Designing a minibinder against a DUF4312 family protein

The surface the binder covers on this target, a DUF4312 family protein from Bacillaceae, is a largely hydrophobic patch where a helix meets a stretch of strand. All structures and binding effects described here come from computation, not experiment.

Target sequence: MNKKITDYIYVHGKGSSKKKAVSQALAKIQSEVMRKYHDHMIIRVEPLDVEISNSEEEKYIEKFLFFFFKREKINVSVELKITVSLFLLELCRENRGGWNV

Starting binder, 93 residues: DIERARRAIIGILEGFDSPEARSNASALRSMPTLILEFLAELASEAAEAESEEEYNRRVMDAYNEAVEAIGGFYSKRTILIIILLLVKLAKNN

Modelled complex:
Amino acid sequence: MNKKITDYIYVHGKGSSKKKAVSQALAKIQSEVMRKYHDHMIIRVEPLDVEISNSEEEKYIEKFLFFFFKREKINVSVELKITVSLFLLELCRENRGGWNV
Amino acid sequence: DIERARRAIIGILEGFDSPEARSNASALRSMPTLILEFLAELASEAAEAESEEEYNRRVMDAYNEAVEAIGGFYSKRTILIIILLLVKLAKNN
Repeated sequence: MNKKITDYIYVHGKGSSKKKAVSQALAKIQSEVMRKYHDHMIIRVEPLDVEISNSEEEKYIEKFLFFFFKREKINVSVELKITVSLFLLELCRENRGGWNV
Repeated sequence: DIERARRAIIGILEGFDSPEARSNASALRSMPTLILEFLAELASEAAEAESEEEYNRRVMDAYNEAVEAIGGFYSKRTILIIILLLVKLAKNN
């Protein structure tokens, strides 16, 4: 059965910058949709909206090479809320006793 | 201003007489702002290249990073075309 639904997907990303954290999070959306809708065939995933629902930044200092060099490091963690339109085909689970053999 | 960039690129694409350019303009119209900002930031980094060799490498890096992040939503060709147009826009400003 074909159906079109809208859903919210939350993904987390980490990196040395906000861009890298967002990039990592974006890359997880498809696998998260596949996990959530594992009993469906996913025909299309259309992104309708993306927003940062949480963002945290941690700065700390590393010292290198004879305590003469120091480097400021940043850890960024983001949570993205993605609004997606999904085109799905249900695998007719309830018509197939074999799924629950 | 990210919306000014969106409109500029759509204008360029609609100036071509091709179904592909119209399809890419449509994708850009519906693209979430955060995704477009992500692509624009990648394009800005590529626009800073000081040689043709560095430019080619940076564009490829931007393309590969974008494909990894949003290749599930947009075709590789659409991603490449939008990145190239964003780079051109960044160089002109």

The target's helix presents Leu26 and Ile29 alongside the polar Lys19, Ser23 and Gln30, while its strand offers Val45, Pro47, Val50 and Ile52. The binder meets them with helices 3 and 4 and the adjoining loops. Every edit is a change to the binder, made on the running best, which is initially the starting sequence.

1. Ser30Tyr/Leu34Met/Ile35Thr/Tyr74Met alters the side facing the target's strand. Leu34 rests on target Val50, Glu51 and Ile52, Ile35 on Pro47 and Val50, and Tyr74 on Pro47, which Ser30 grazes. The combination is predicted to diminish binding sharply, and no reliable complex emerges. Putting polar threonine against a nonpolar surface may contribute, though the edits cannot be separated.

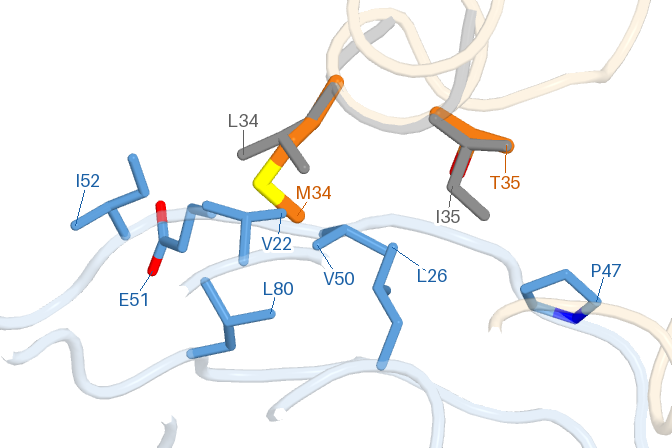
Leu34Met and Ile35Thr near target Pro47, Val50 and Ile52, with old side chains gray, new ones orange and target residues blue. Here and below, any dashes link polar atoms that lie close in one sampled model; the description keeps to bonds found in a majority of the models.

2. Pro32Trp replaces the loop proline lying against target Pro47, Asp49 and Val50. This alone is predicted to diminish binding greatly, leaving the binder's placement uncertain. Proline probably supplies a compact shape and a rigid backbone just before helix 3, and tryptophan offers neither.

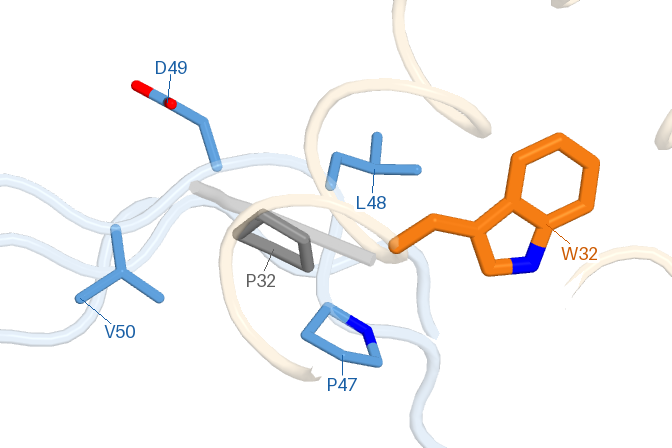
Pro32Trp beside target Pro47, Leu48, Asp49 and Val50.

3. In Glu45Gln/Glu65Asp/Glu68Lys/Phe73Gln, the original Glu45 forms a salt bridge with target Lys19, and Phe73 covers target Ile29, Val45 and Pro47. Glu65 and Glu68 only skim the target's helix. Binding is predicted to diminish steeply, with no dependable pose. Neutralizing the salt bridge and putting an amide into a hydrophobic cluster are both plausible causes.

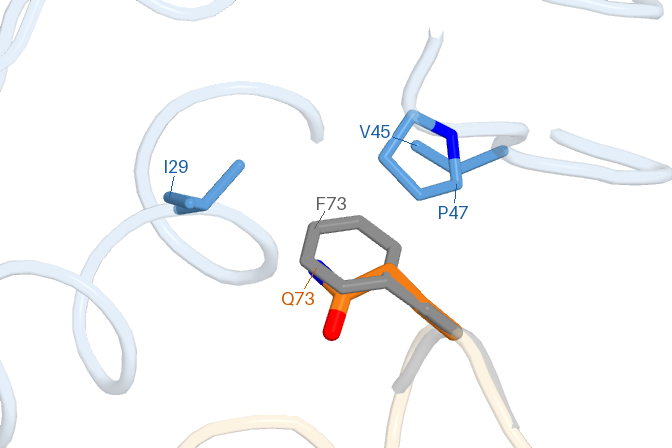
Phe73Gln with target Ile29, Val45 and Pro47.

4. Phe73Gly removes the ring from that same target cluster and changes nothing else. It is predicted to diminish binding severely, and the binder finds no clear seat. Glycine likely leaves the hydrophobic patch uncovered and may also loosen the end of helix 4.

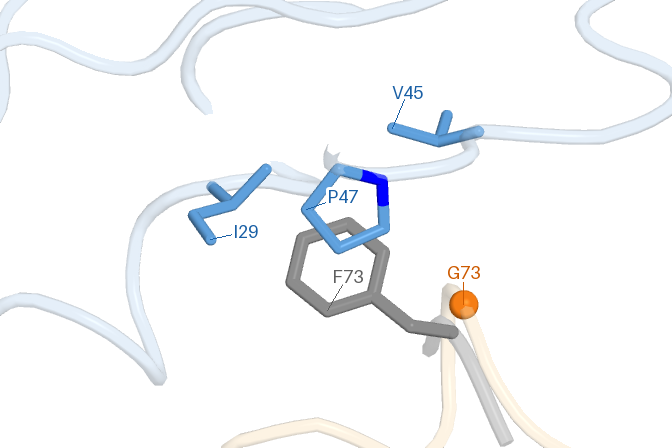
Phe73Gly opposite target Ile29, Val45 and Pro47.

5. Phe73Val trades the ring on target Ile29, Val45 and Pro47 for a small branched side chain. The edit is predicted to boost binding, and this design becomes the running best. Valine keeps those partners. Elsewhere, binder Ser30 gains a hydrogen bond to target Glu46, Pro32 reaches target Leu48, and Ile35 picks up target Leu26 as Ala69 loses it. A smaller but still hydrophobic residue seems to let the neighbouring parts settle closer.

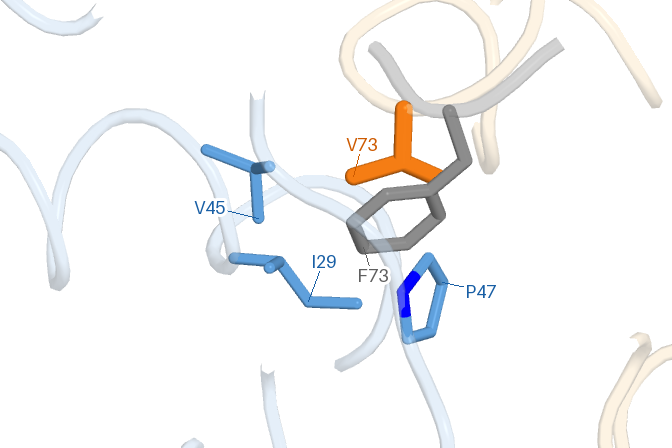
Phe73Val among target Ile29, Val45 and Pro47.

6. Phe38Leu/Glu45Asn/Ala69Val/Tyr74Ala spans the interface. Phe38 lies along target Lys19, Ser23 and Leu26, Glu45 pairs with Lys19, and Tyr74 touches Pro47. Binder Ala69 meets target Ser23 and makes a backbone hydrogen bond with Ala27. Together the edits are predicted to diminish binding heavily, and no convincing arrangement remains. The shortened side chains may give up contact, while valine may crowd a spot where the backbones come close.

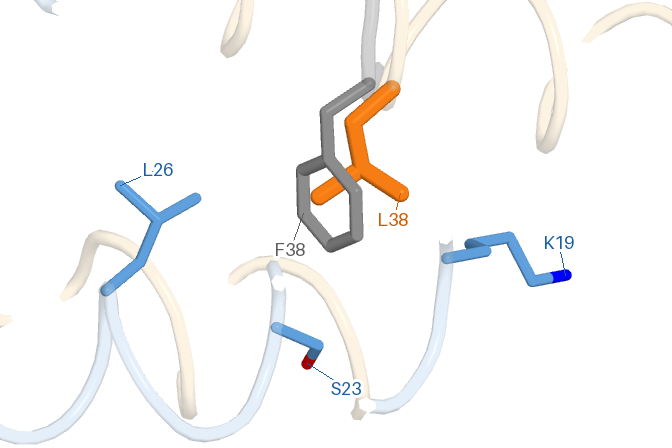
Phe38Leu alongside target Lys19, Ser23 and Leu26.

7. Ser26Arg changes a residue of binder helix 2 that has no lasting contact with the target. Predicted binding is essentially unchanged, and the edit is not kept. Arginine finds no steady partner either, which probably explains the indifference.

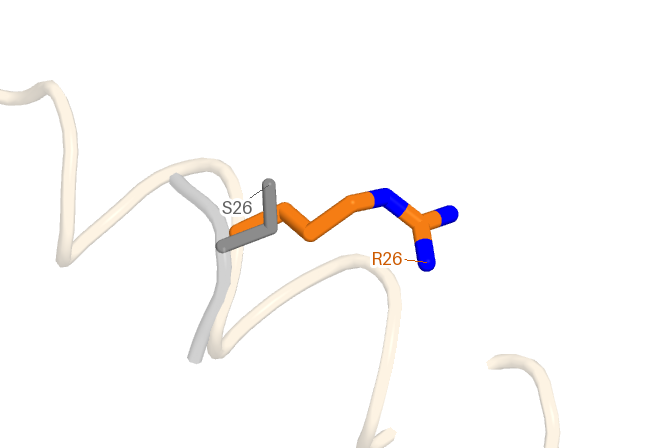
Ser26Arg on the binder, with no target residue near enough to draw.

8. Ser30Leu/Leu42Glu/Val73Phe/Tyr74Trp restores the ring facing target Ile29, Val45 and Pro47. It also replaces the serine bonded to target Glu46, the leucine on Lys19 and the tyrosine on Pro47. The set is predicted to diminish binding. Binder Glu42 gains a salt bridge to target Lys19, Phe73 extends to Gln30 and Ala69 regains Leu26, but the Glu46 hydrogen bond goes and binder Ile35 leaves target Pro47. The larger aromatics may undo the closer fit that valine allows.

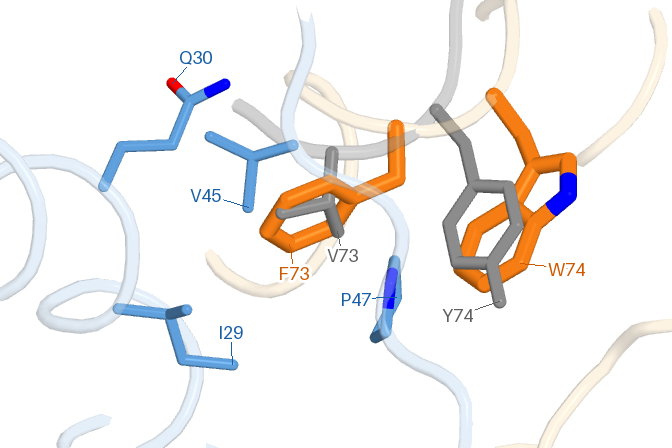
Val73Phe and Tyr74Trp with target Ile29, Gln30, Val45 and Pro47.

9. Ser30Thr/Leu34Gly/Glu41Tyr/Val73Tyr edits the residues touching, in order, target Glu46, Val50 with Ile52, Lys19, and the cluster around Ile29. Here binding is predicted to diminish drastically, and the complex is poorly defined. Glycine has no side chain to cover the strand, and tyrosine may be too bulky and polar for position 73; either could be responsible.

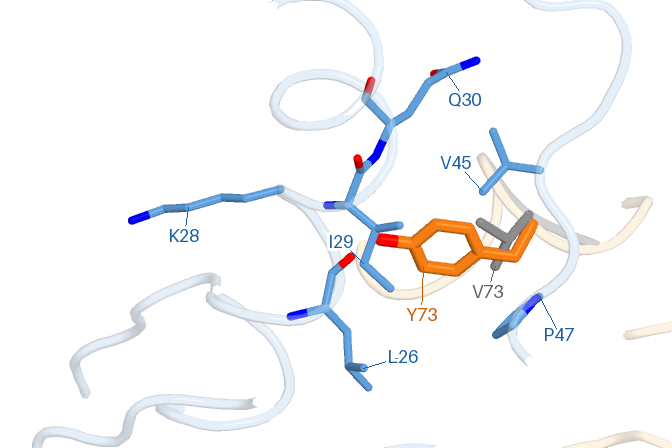
Val73Tyr near target Leu26, Ile29, Gln30, Val45 and Pro47.

10. Pro32Val puts a hydrophobic residue of similar size where proline contacts target Pro47 through Val50. It is predicted to diminish binding strongly, with no trustworthy pose. Since both valine and tryptophan fare badly, proline's particular ring shape or backbone restraint probably matters more than hydrophobicity.

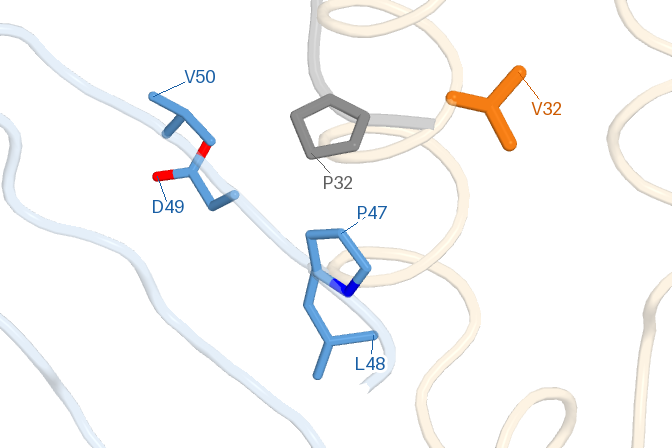
Pro32Val next to target Pro47, Leu48, Asp49 and Val50.

11. Gly72Asn adds a side chain where helix 4 just brushes target Gln30. Binding is predicted to stay about level, so glycine remains. The asparagine hydrogen-bonds to the backbone of target Leu26 and Ala27 and leans on Ala27 and Gln30. The cost of stripping water from the amide may cancel what these contacts provide.

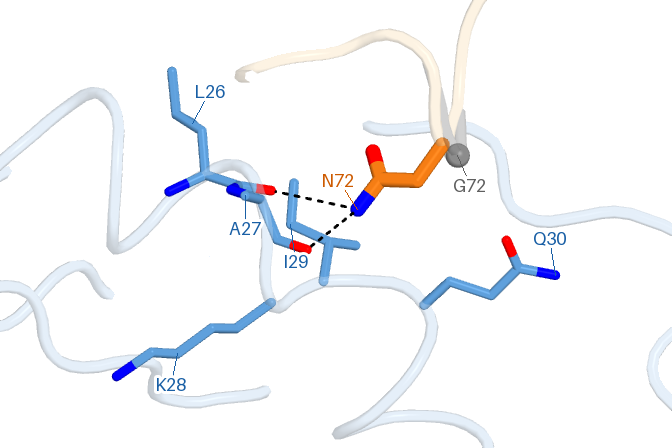
Gly72Asn beside target Leu26, Ala27 and Gln30.

12. Glu48Ala removes a charge from binder helix 3, at a position with no consistent target partner. Little changes in predicted binding, and the running best stands. Alanine also stays clear of the target, suggesting that this site contributes little.

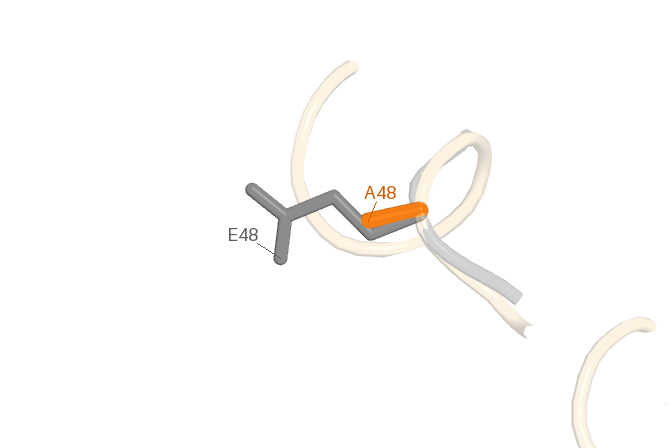
Glu48Ala on the binder, with no target residue within drawing range.

13. Glu41Gln/Glu68Arg/Ala69Leu/Val73Ala concentrates on helix 4. Beforehand, Glu41 rests on target Lys19, Glu68 grazes Ala27, Ala69 sits against Ser23 and Ala27, and Val73 occupies the Ile29 cluster. The design is predicted to diminish binding by a wide margin and yields no settled complex. Leucine may be too large at the close approach of position 69, and alanine too small at 73.

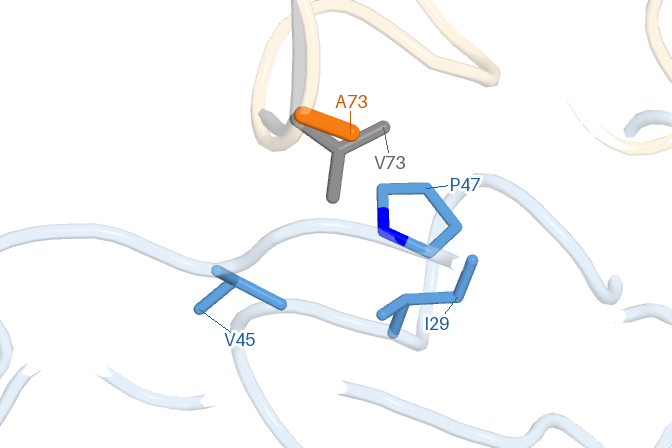
Val73Ala facing target Ile29, Val45 and Pro47.

14. Ile9Val/Ser30Ala/Ile70Leu/Val73Leu changes Ile9, which lacks a steady target contact, along with the residues on target Glu46, Leu26 and the Ile29 cluster. These edits are predicted to boost binding, and all carry forward. Leu70 and Leu73 keep their predecessors' partners, while the Glu46 hydrogen bond disappears and binder Ile35 loses target Leu26. The contacts alone do not explain the gain, though the leucines may fit the surface more snugly.

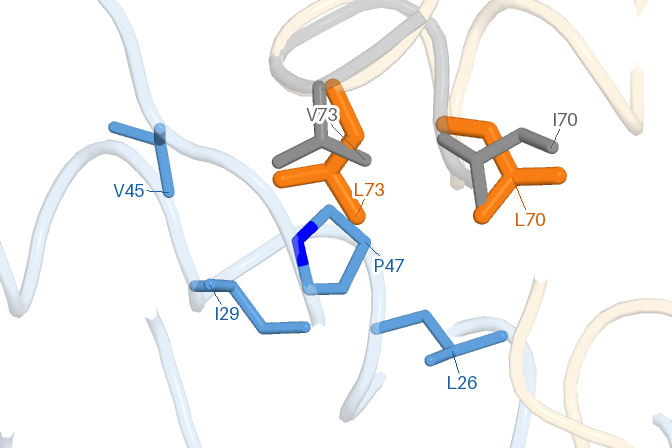
Val73Leu and Ile70Leu with target Leu26, Ile29, Val45 and Pro47.

15. Leu34Ala shortens the side chain lying across target Val50 and Ile52. Binding is predicted to diminish substantially. Alanine still touches Val50 but no longer reaches Ile52, so this isolated edit suggests that hydrophobic coverage at that end of the strand is important.

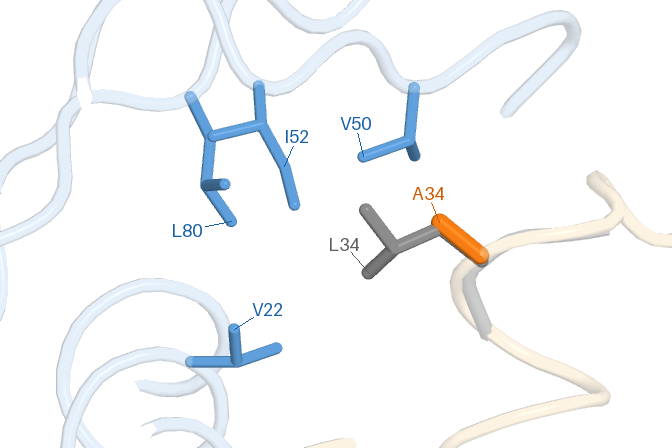
Leu34Ala near target Val22, Val50, Ile52 and Leu80.

16. Glu45Asp/Tyr55Asp/Glu68Arg/Gly72Ser works mostly around the rim. Glu45 pairs with target Lys19, Glu68 and Gly72 lightly touch target Ala27 and Gln30 respectively, and Tyr55 has no regular partner. The combination is predicted to boost binding and becomes the running best. Asp45 preserves the salt bridge, Arg68 hydrogen-bonds to target Ser23, and Ser72 settles against target Gln30. The added rim contacts plausibly help, although no single edit can take the credit.

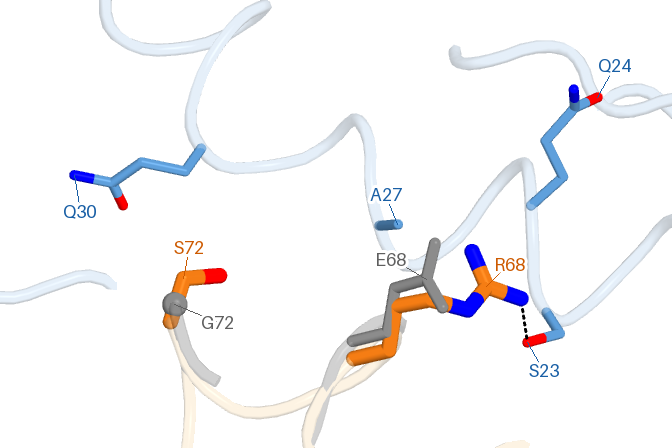
Glu68Arg and Gly72Ser along target Ser23, Gln24, Ala27 and Gln30.

17. Leu34Arg/Ile35Val/Phe38Val/Arg68His replaces the pair covering target Pro47, Val50 and Ile52, the ring on Lys19, Ser23 and Leu26, and the arginine bonded to Ser23. This is predicted to diminish binding sharply, and the binder cannot be placed with confidence. A charge against the nonpolar strand, with smaller side chains beside it, probably undermines the hydrophobic face of helix 3.

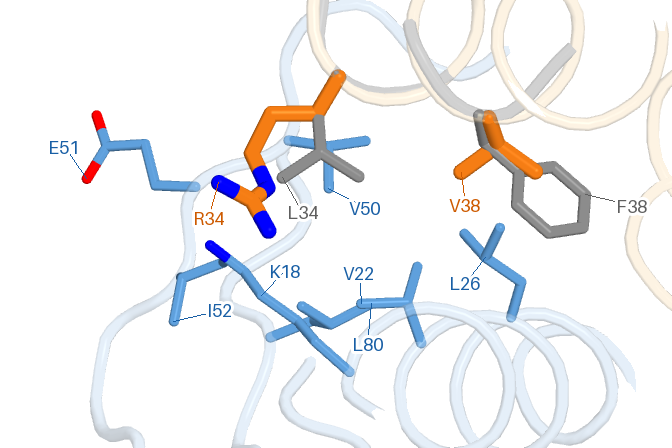
Leu34Arg and Phe38Val near target Val22, Leu26, Val50 and Ile52.

18. Leu34Phe/Glu65Pro/Leu70Lys/Leu73Arg changes the leucines on target Val50 and Ile52, on Leu26 and on the Ile29 cluster, plus a glutamate skimming target Ser23. The edits are predicted to diminish binding greatly, leaving no credible pose. Likely liabilities include burying positive charges on hydrophobic surface and placing proline within helix 4. The effect of phenylalanine cannot be singled out.

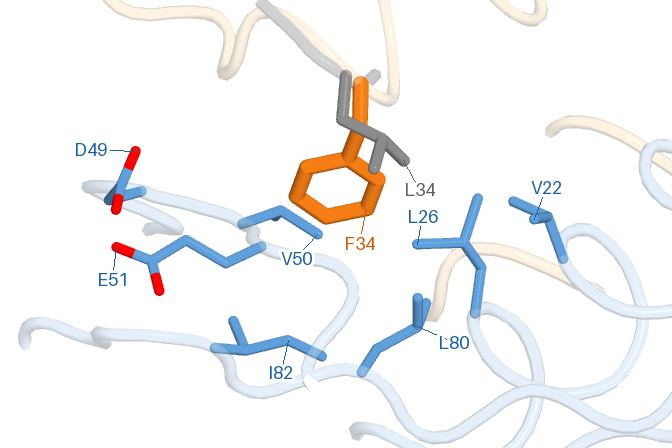
Leu34Phe near target Val22, Leu26, Val50 and Leu80.

The overall best is design 16, which is predicted to bind far better than the start and has a confidently modelled interface. It carries Ile9Val/Ser30Ala/Glu45Asp/Tyr55Asp/Glu68Arg/Ile70Leu/Gly72Ser/Phe73Leu.

Final binder: DIERARRAVIGILEGFDSPEARSNASALRAMPTLILEFLAELASDAAEAESEEEDNRRVMDAYNEAVRALGSLYSKRTILIIILLLVKLAKNN

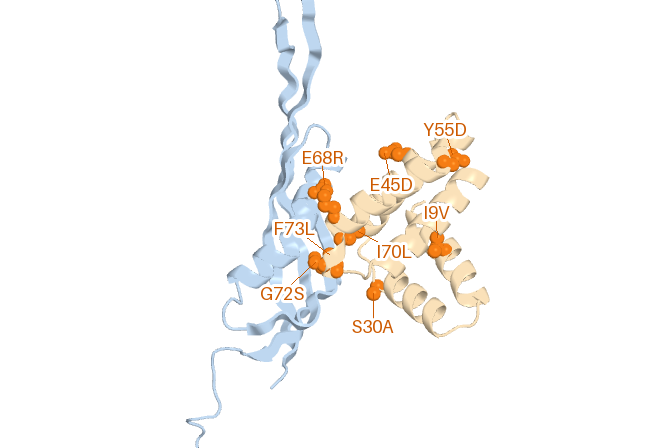
The whole final complex, with the target pale blue, the binder pale orange and side chains that differ from the start as orange spheres.

The predictions favor a well-fitted hydrophobic centre with a polar rim. Single edits give the clearest evidence: proline at binder position 32 against target Pro47 through Val50, leucine's reach at 34 across Val50 and Ile52, and a medium aliphatic residue at 73 against Ile29, Val45 and Pro47. There valine outperforms phenylalanine, and leucine serves in the best design. That design also places Ile35 and Tyr74 on the target's strand and Phe38 and Leu70 on target Leu26, though these positions are tested only in combinations.

At the rim, the favored arrangement has an acid at binder position 45 for target Lys19, arginine at 68 for Ser23, serine at 72 beside Gln30, and a small residue at 69 where the backbones meet. The predictions argue against replacing Pro32, cutting back 34 or 73 too far, and bringing charged or polar groups into the hydrophobic centre. An extra hydrogen bond or salt bridge does not by itself ensure better predicted binding.